Substitutions in a nanobody modelled against bacterial dimethylargininase

The target was a bacterial dimethylargininase: MTIAITRKPAESIAKCELTFIDRVAIDYAKAQEQHQAYCEALEACGVKVVRLAAEDDLPDSVFVEDTAIILDEVAIITPMGIASRRPEPARIEPDIKRFRPTLHIELPATIEGGDVMRLGKAIFVSLSTRTNAAGIEALRTLTAPYGYTVTAVTLQDCLHLKSACTALDDQTILLNRAWVDNSLFDGYTLVDVAADEAGAGNVVQANGSILMNSQYPHTAEIIEQEGYRVCTVDTSEFTKAEAAMTCMSLIIEDEKFD

The starting nanobody, numbered sequentially, was: QVQLQESGGGLVQPGGSLRLSCAASGLTYSSKYLGWFRQAPGKEREFVAMIRLINGRADYADSVKGRFTISRDNGKNTVYLQMDSLKPEDTAVYYCAATKYTSGRKRFEEYATSWGQGTQVTVSS

Modelled complex:
Amino acid sequence: MTIAITRKPAESIAKCELTFIDRVAIDYAKAQEQHQAYCEALEACGVKVVRLAAEDDLPDSVFVEDTAIILDEVAIITPMGIASRRPEPARIEPDIKRFRPTLHIELPATIEGGDVMRLGKAIFVSLSTRTNAAGIEALRTLTAPYGYTVTAVTLQDCLHLKSACTALDDQTILLNRAWVDNSLFDGYTLVDVAADEAGAGNVVQANGSILMNSQYPHTAEIIEQEGYRVCTVDTSEFTKAEAAMTCMSLIIEDEKFD
Amino acid sequence: QVQLQESGGGLVQPGGSLRLSCAASGLTYSSKYLGWFRQAPGKEREFVAMIRLINGRADYADSVKGRFTISRDNGKNTVYLQMDSLKPEDTAVYYCAATKYTSGRKRFEEYATSWGQGTQVTVSS
Repeated sequence: MTIAITRKPAESIAKCELTFIDRVAIDYAKAQEQHQAYCEALEACGVKVVRLAAEDDLPDSVFVEDTAIILDEVAIITPMGIASRRPEPARIEPDIKRFRPTLHIELPATIEGGDVMRLGKAIFVSLSTRTNAAGIEALRTLTAPYGYTVTAVTLQDCLHLKSACTALDDQTILLNRAWVDNSLFDGYTLVDVAADEAGAGNVVQANGSILMNSQYPHTAEIIEQEGYRVCTVDTSEFTKAEAAMTCMSLIIEDEKFD
Repeated sequence: QVQLQESGGGLVQPGGSLRLSCAASGLTYSSKYLGWFRQAPGKEREFVAMIRLINGRADYADSVKGRFTISRDNGKNTVYLQMDSLKPEDTAVYYCAATKYTSGRKRFEEYATSWGQGTQVTVSS
């Protein structure tokens, strides 16, 4: 069974951290509706959704992806690259522990889940202002006993690794080739985003379905033509917070229903 | 325990067709991928095709793309390899394999936990 851990958006989301975009007013009532629709779309894909309460003292706390790296054997609790977010992993760790034993990366290493893309036992990770070399090396050390490989990837002036590319499955990568050095993806099938939808490379794969932002209809058609079931949801209020589809959930495969 | 049995091999002329079957038993939640490999005499075993069992998504080696089709029945326990436009270079023993993981098609063989006994395909004029 596939489980998604999510957190309701904080009313303080208007104070979220922004790096690359100008601040635009966020309609909190609409953000709540969009988050509900996001969770319902996951449920329609057969995912069991855990919706955690809002943490109003933490404006970015809805973006649970960055707090942990979920593997089949363990979850790795991550020290955030920006100080204002560092309380978030400790707040969600008890909920993650319901499904996975936890390991920790410690400062001065930093790493955020938005920079980490997993395909089976292969992990691709990017350096960023939030993920440093020590974080990448700590991840490599903690995951090697479980048979994971960690490969550092270079970005070409984009926000995070998963801004440029995400996995459609363990052998297929959806990407914007202009934003990532794709020479490291030899042996994978590559699916290009639509030319007029440069930001469409961030999607959630869960339980055999692809969940993506409804603003990318041309890329959705490409993915459907490649044989995937696509579900769309409007997450435009979270786009104002520099967030994309993967940011709002931690996806966990529960082996109890083998 | 996952058990795999190939069938459908044989002798065929160039340009001909064959359909291989892989009957699987003991599949579990951890059985996520089935694939076909082949080994010609004196050569290393090579990837041919794979299918993701949950949604039927397929991937192919470049040498067979457009000529071979991997599929599964809706009953879930048999995977097929339809081989069209066969060439002498396709002569090999064909193996079915199962795995929980792949990280690109080059690593499927590394993770494969179950293999069939193989079926001979011979393409000769």

All structures and outcomes below were computed rather than measured, and remain unverified predictions.

1. Checked in silico, Y29K+R52K+I54V looked like a downgrade. In CDR1, Tyr29 had hydrogen-bonded to target Glu253, whereas lysine lay against Asp258. In CDR2, Arg52 and Ile54 had rested on target Asp169 and Gly208, which their replacements only grazed. The loosening at each site may have contributed, and the starting design remained the baseline.

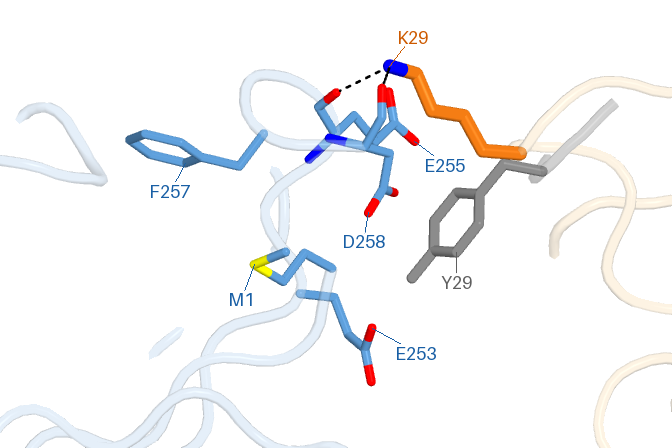
Y29K near target Met1, Glu253, Glu255 and Asp258, with the old side chain gray, the new one orange and target residues blue. In every panel, a dashed line is a polar contact in that particular model; the discussion ignores those that don't recur across predictions.

2. Against the baseline, R52K+Y111I was predicted to bind far more weakly, and no reliable complex emerged. Besides altering the contact with target Asp169, it removed the CDR3 ring that lay against target Lys121. A branched isoleucine may cover that long side chain poorly, although its effect was not isolated.

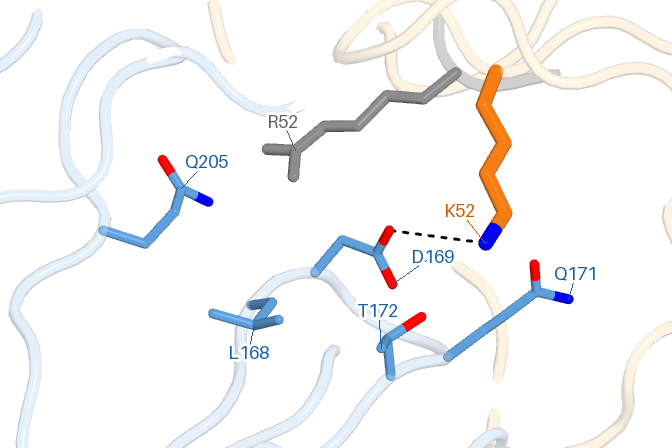
R52K beside target Asp169, Gln171 and Thr172.

3. Introduced into the binder, L34M+G104A left predicted affinity about unchanged and was not kept. Neither residue at CDR1 position 34 consistently touched the target. In CDR3, Gly104 had made a backbone hydrogen bond with target Asp170, while alanine instead packed against Gly187 and Tyr188. Binder Ile54 and Asn55 gained contacts around target Glu226 to Tyr228 as Met50, Arg52 and Arg57 lost packing, suggesting an even exchange.

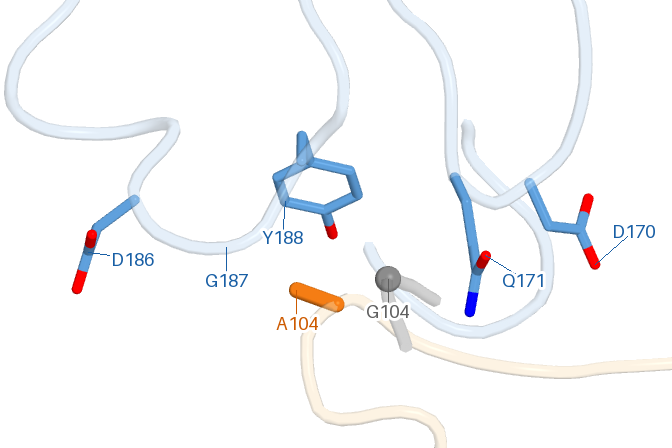
G104A among target Asp170, Gly187 and Tyr188.

4. When S30W+D59G+K106L was tried, modelled binding dropped sharply, leaving no dependable pose. Binder Asp59 had hydrogen-bonded to target Thr189 and Lys106 had paired with Asp186, interactions that glycine and leucine side chains cannot make. Tryptophan also added bulk where Ser30 had just brushed target Asp258. The individual costs could not be separated.

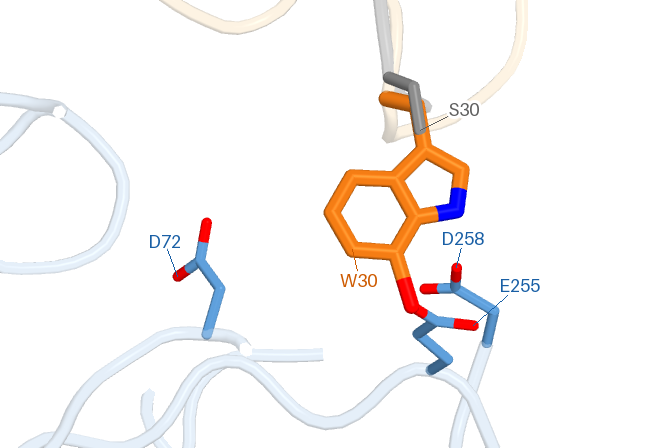
S30W near target Asp72, Glu255 and Asp258.

5. In silico, K32Y+I54Q+Y101E looked like a severe downgrade, with no credible placement on the target. It removed the charge with which Lys32 engaged target Glu253 and made Ile54 polar. Binder Tyr101 had hydrogen-bonded to target Asp72 and packed against Asp72, Gly120 and Lys121. Glutamate there lacked the ring and would probably be repelled by Asp72.

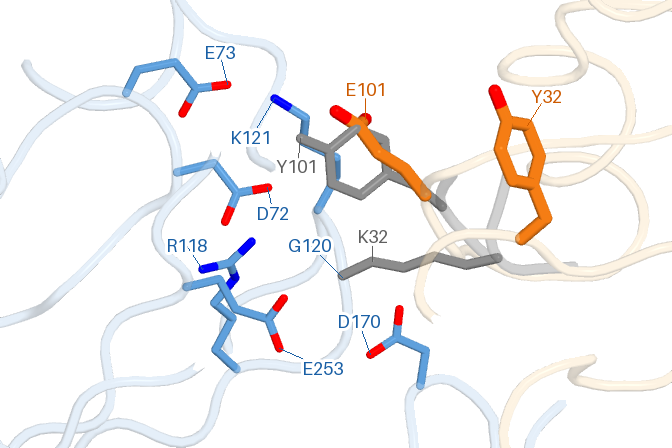
Y101E and K32Y laid onto the earlier pose, near target Asp72, Gly120, Lys121 and Glu253.

6. Compared with the baseline, S103A+G104R was weaker in the model. Binder Ser103 had hydrogen-bonded to the backbone of target Leu119, Lys121 and Ala122, but alanine, lacking the hydroxyl, held no lasting contact. Arg104 exchanged glycine's bond with target Asp170 for bonds to Gln171 and the Gly187 backbone. These apparently did not compensate, and the baseline stood.

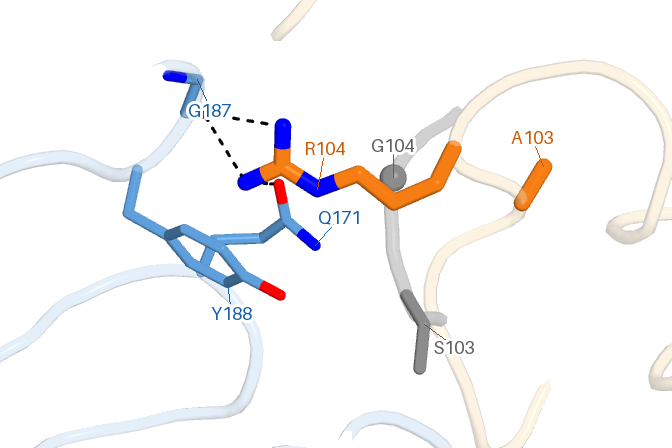
S103A and G104R near target Gln171, Gly187 and Tyr188, with the old binder laid onto the new pose.

7. Introducing R52K+G104A+A112V improved predicted affinity, and this candidate became the baseline. The pose shifted. Where Arg52 had merely packed on target Asp169, lysine added a salt bridge to it, a hydrogen bond to Thr172 and packing against Gln171. Ala104 again settled on target Gly187 and Tyr188, while CDR3 position 112 stayed out of steady contact. Binder Ile54 gained target Gln205 and Tyr228, and Asp59 lost Thr189. Since R52K and G104A had each appeared without a gain, the benefit probably depended on the combination.

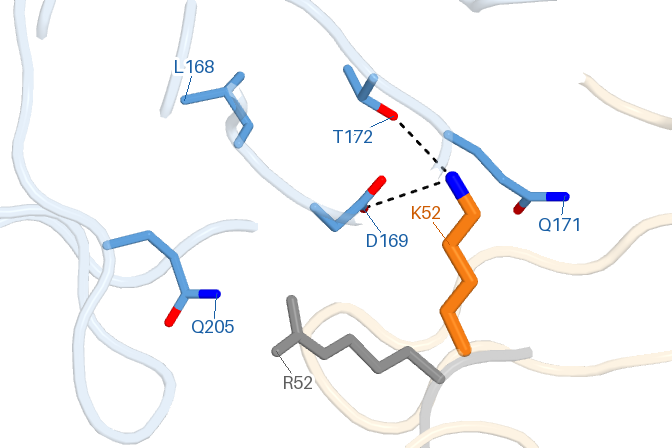
R52K with target Asp169, Gln171, Thr172 and Gln205.

8. With Y29F+I54V, predicted binding fell, so the baseline was retained. Tyr29 had been lying along target Glu253 to Glu255, hydrogen-bonding to the backbone of Asp254 and Glu255. Phenylalanine, which has no hydroxyl, packed only on target Met1. Valine, a carbon shorter than Ile54, kept target Gly208 and Tyr228 but lost Gln205. Both small deletions plausibly mattered.

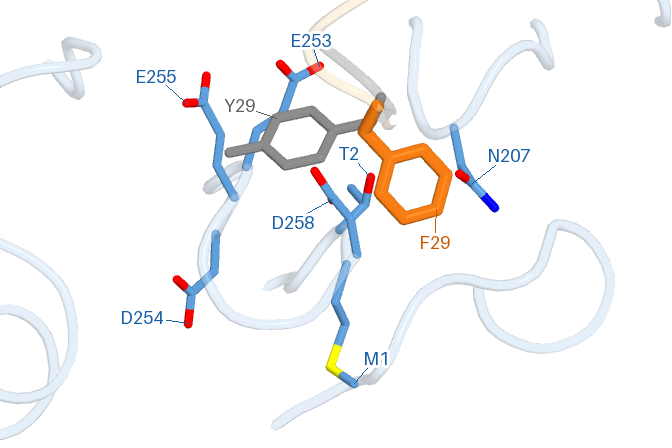
Y29F near target Met1, Glu253, Asp254 and Glu255.

9. Checked computationally, R57M+R105T appeared to be a downgrade. In CDR2, Arg57 had formed a salt bridge with target Glu226 and a hydrogen bond to the Gln225 backbone, whereas uncharged methionine scarcely reached Glu226. CDR3 position 105 had no persistent contact before or after, making the loss of Arg57 the likelier cause.

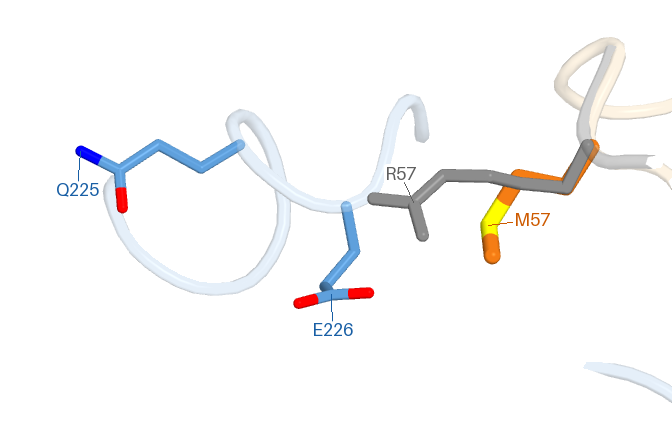
R57M beside target Gln225 and Glu226.

10. Relative to the baseline, Y29N+S30K+K52H was computed to be much weaker and yielded no trustworthy structure. It took the Tyr29 ring off target Glu253 to Glu255 and removed the Ser30 hydroxyl bonded to Glu255. Histidine, shorter than Lys52 and mostly neutral, was unlikely to sustain the salt bridge with target Asp169.

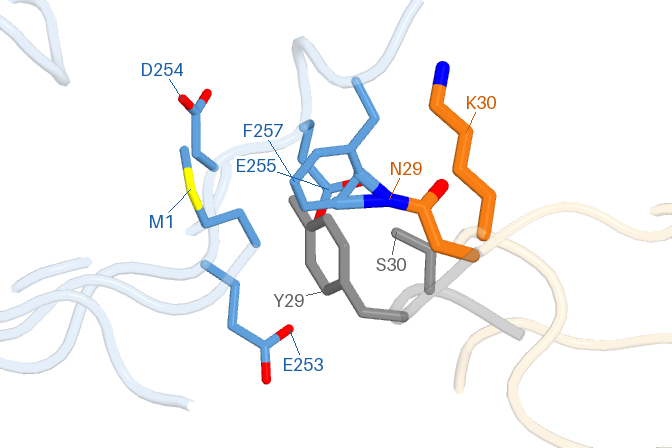
Y29N and S30K near target Glu253, Asp254 and Glu255.

11. Once introduced, L34M+A58G gave a higher predicted affinity and was carried forward. Neither position 34 nor CDR2 position 58 made steady target contact, yet binder Ser30 gained packing on target Glu255, Tyr33 a bond to the Asp170 backbone and Lys100 a salt bridge with Glu253. The substitutions may have adjusted the loops indirectly, though L34M had brought no gain in the company of G104A in candidate 3.

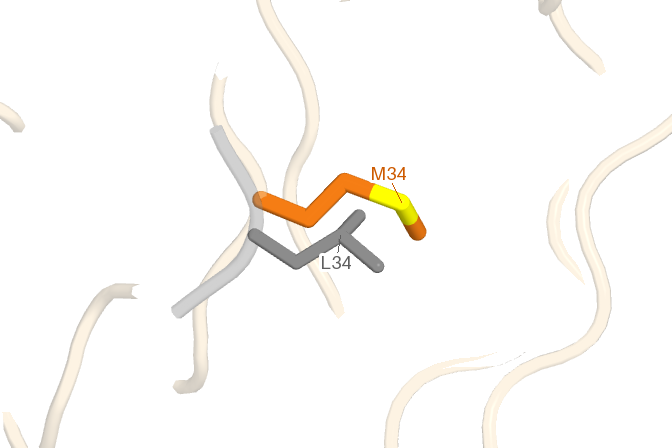
L34M, with no target residue close enough to be drawn.

12. When S31T+K106G was tried, modelled binding rose, establishing a new baseline. CDR1 position 31 remained without regular contact. Lys106 had by then lost its salt bridge with target Asp186, and glycine only skimmed Gln171. Binder Arg105 even gave up contacts with target Leu184, Asp186 and Tyr188, so the contacts did not explain the gain.

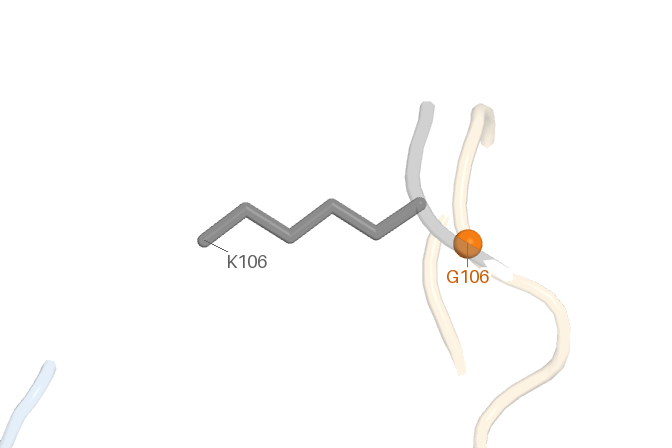
K106G, with no target residue near enough to be shown.

13. Examined in silico, Y33K+A104T looked like a major downgrade, and its pose could not be established. In CDR1, Tyr33 had packed on target Asp170 and hydrogen-bonded to both its side chain and backbone. Lysine offered a complementary charge but not that shape. Branched threonine may also have fitted poorly where Ala104 met target Gly187 and Tyr188.

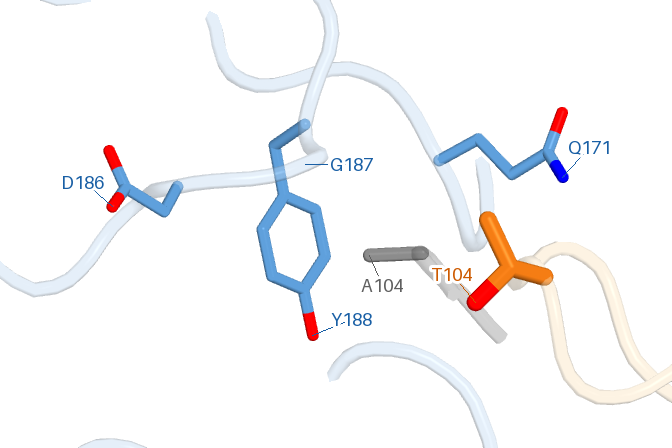
A104T laid onto the earlier pose, near target Gln171, Gly187 and Tyr188.

14. Against the baseline, K52R+I54V was predicted to be far weaker. Arginine preserved lysine's interactions with target Asp169 and Thr172. Valine, however, kept only target Gly208, losing Gln205 and Tyr228, while binder Asn55 and Arg57 lost backbone bonds to target Glu226 and Gln225. Every candidate containing I54V had fared worse, which implicated the shorter side chain, although it was never tested alone.

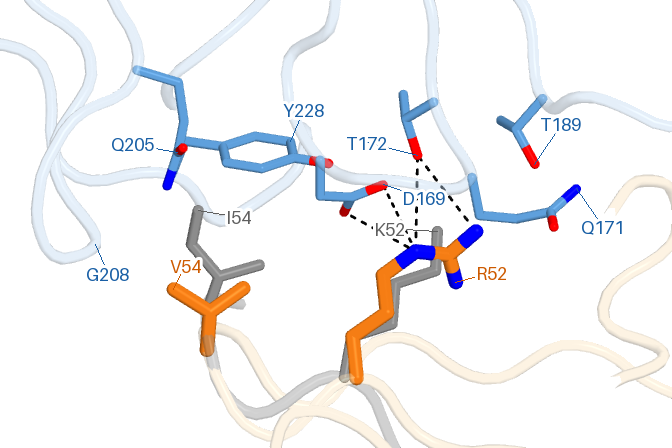
K52R and I54V with target Asp169, Thr172, Gln205, Gly208 and Tyr228.

15. Introduced together, R57P+K100R greatly compromised predicted affinity and were not kept. Proline gave up the bonds from Arg57 to target Gln225 and Glu226 and may have distorted CDR2, where Lys52 and Ile54 also lost contacts. In CDR3, Arg100 retained lysine's salt bridge with target Asp72 and switched from Glu253 to Glu255. As with R57M, losing Arg57 seemed the more probable cause.

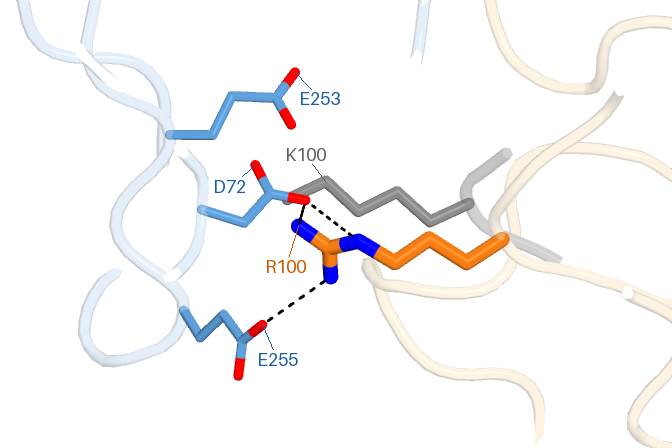
K100R among target Asp72, Glu253 and Glu255.

The best design was candidate 12, carrying S31T+L34M+R52K+A58G+G104A+K106G+A112V. It was predicted to bind far better than the starting nanobody, through a confidently modelled interface.

Its sequence was: QVQLQESGGGLVQPGGSLRLSCAASGLTYSTKYMGWFRQAPGKEREFVAMIKLINGRGDYADSVKGRFTISRDNGKNTVYLQMDSLKPEDTAVYYCAATKYTSARGRFEEYVTSWGQGTQVTVSS

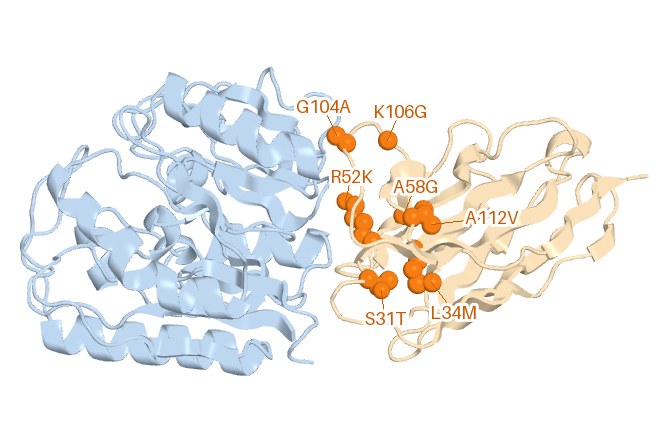
The final complex, with the target pale blue, the binder pale orange and side chains differing from the start as orange spheres.

Overall, the predictions favored positive side chains facing the target's acidic residues: binder Lys32 at Glu253, Lys52 at Asp169, Arg57 at Glu226, and Lys100 at Asp72 and Glu253. They equally favored tyrosines, with binder Tyr29 along the target's Glu253 to Asp258 loop, Tyr33 on Asp170, and Tyr101 and Tyr111 around Lys121. Binder Ser30 and Asn55 supplied hydrogen bonds to target Glu255 and Glu226. Isoleucine suited binder position 54, spanning target Gln205, Gly208 and Tyr228, and alanine fitted position 104 against Gly187 and Tyr188.

Although substitutions were always tested in groups, the predictions argued against shortening Ile54, neutralizing Arg57, enlarging Ala104 or placing an acid near target Asp72. They also disfavored trading the interface tyrosines away, even for lysines facing acidic residues.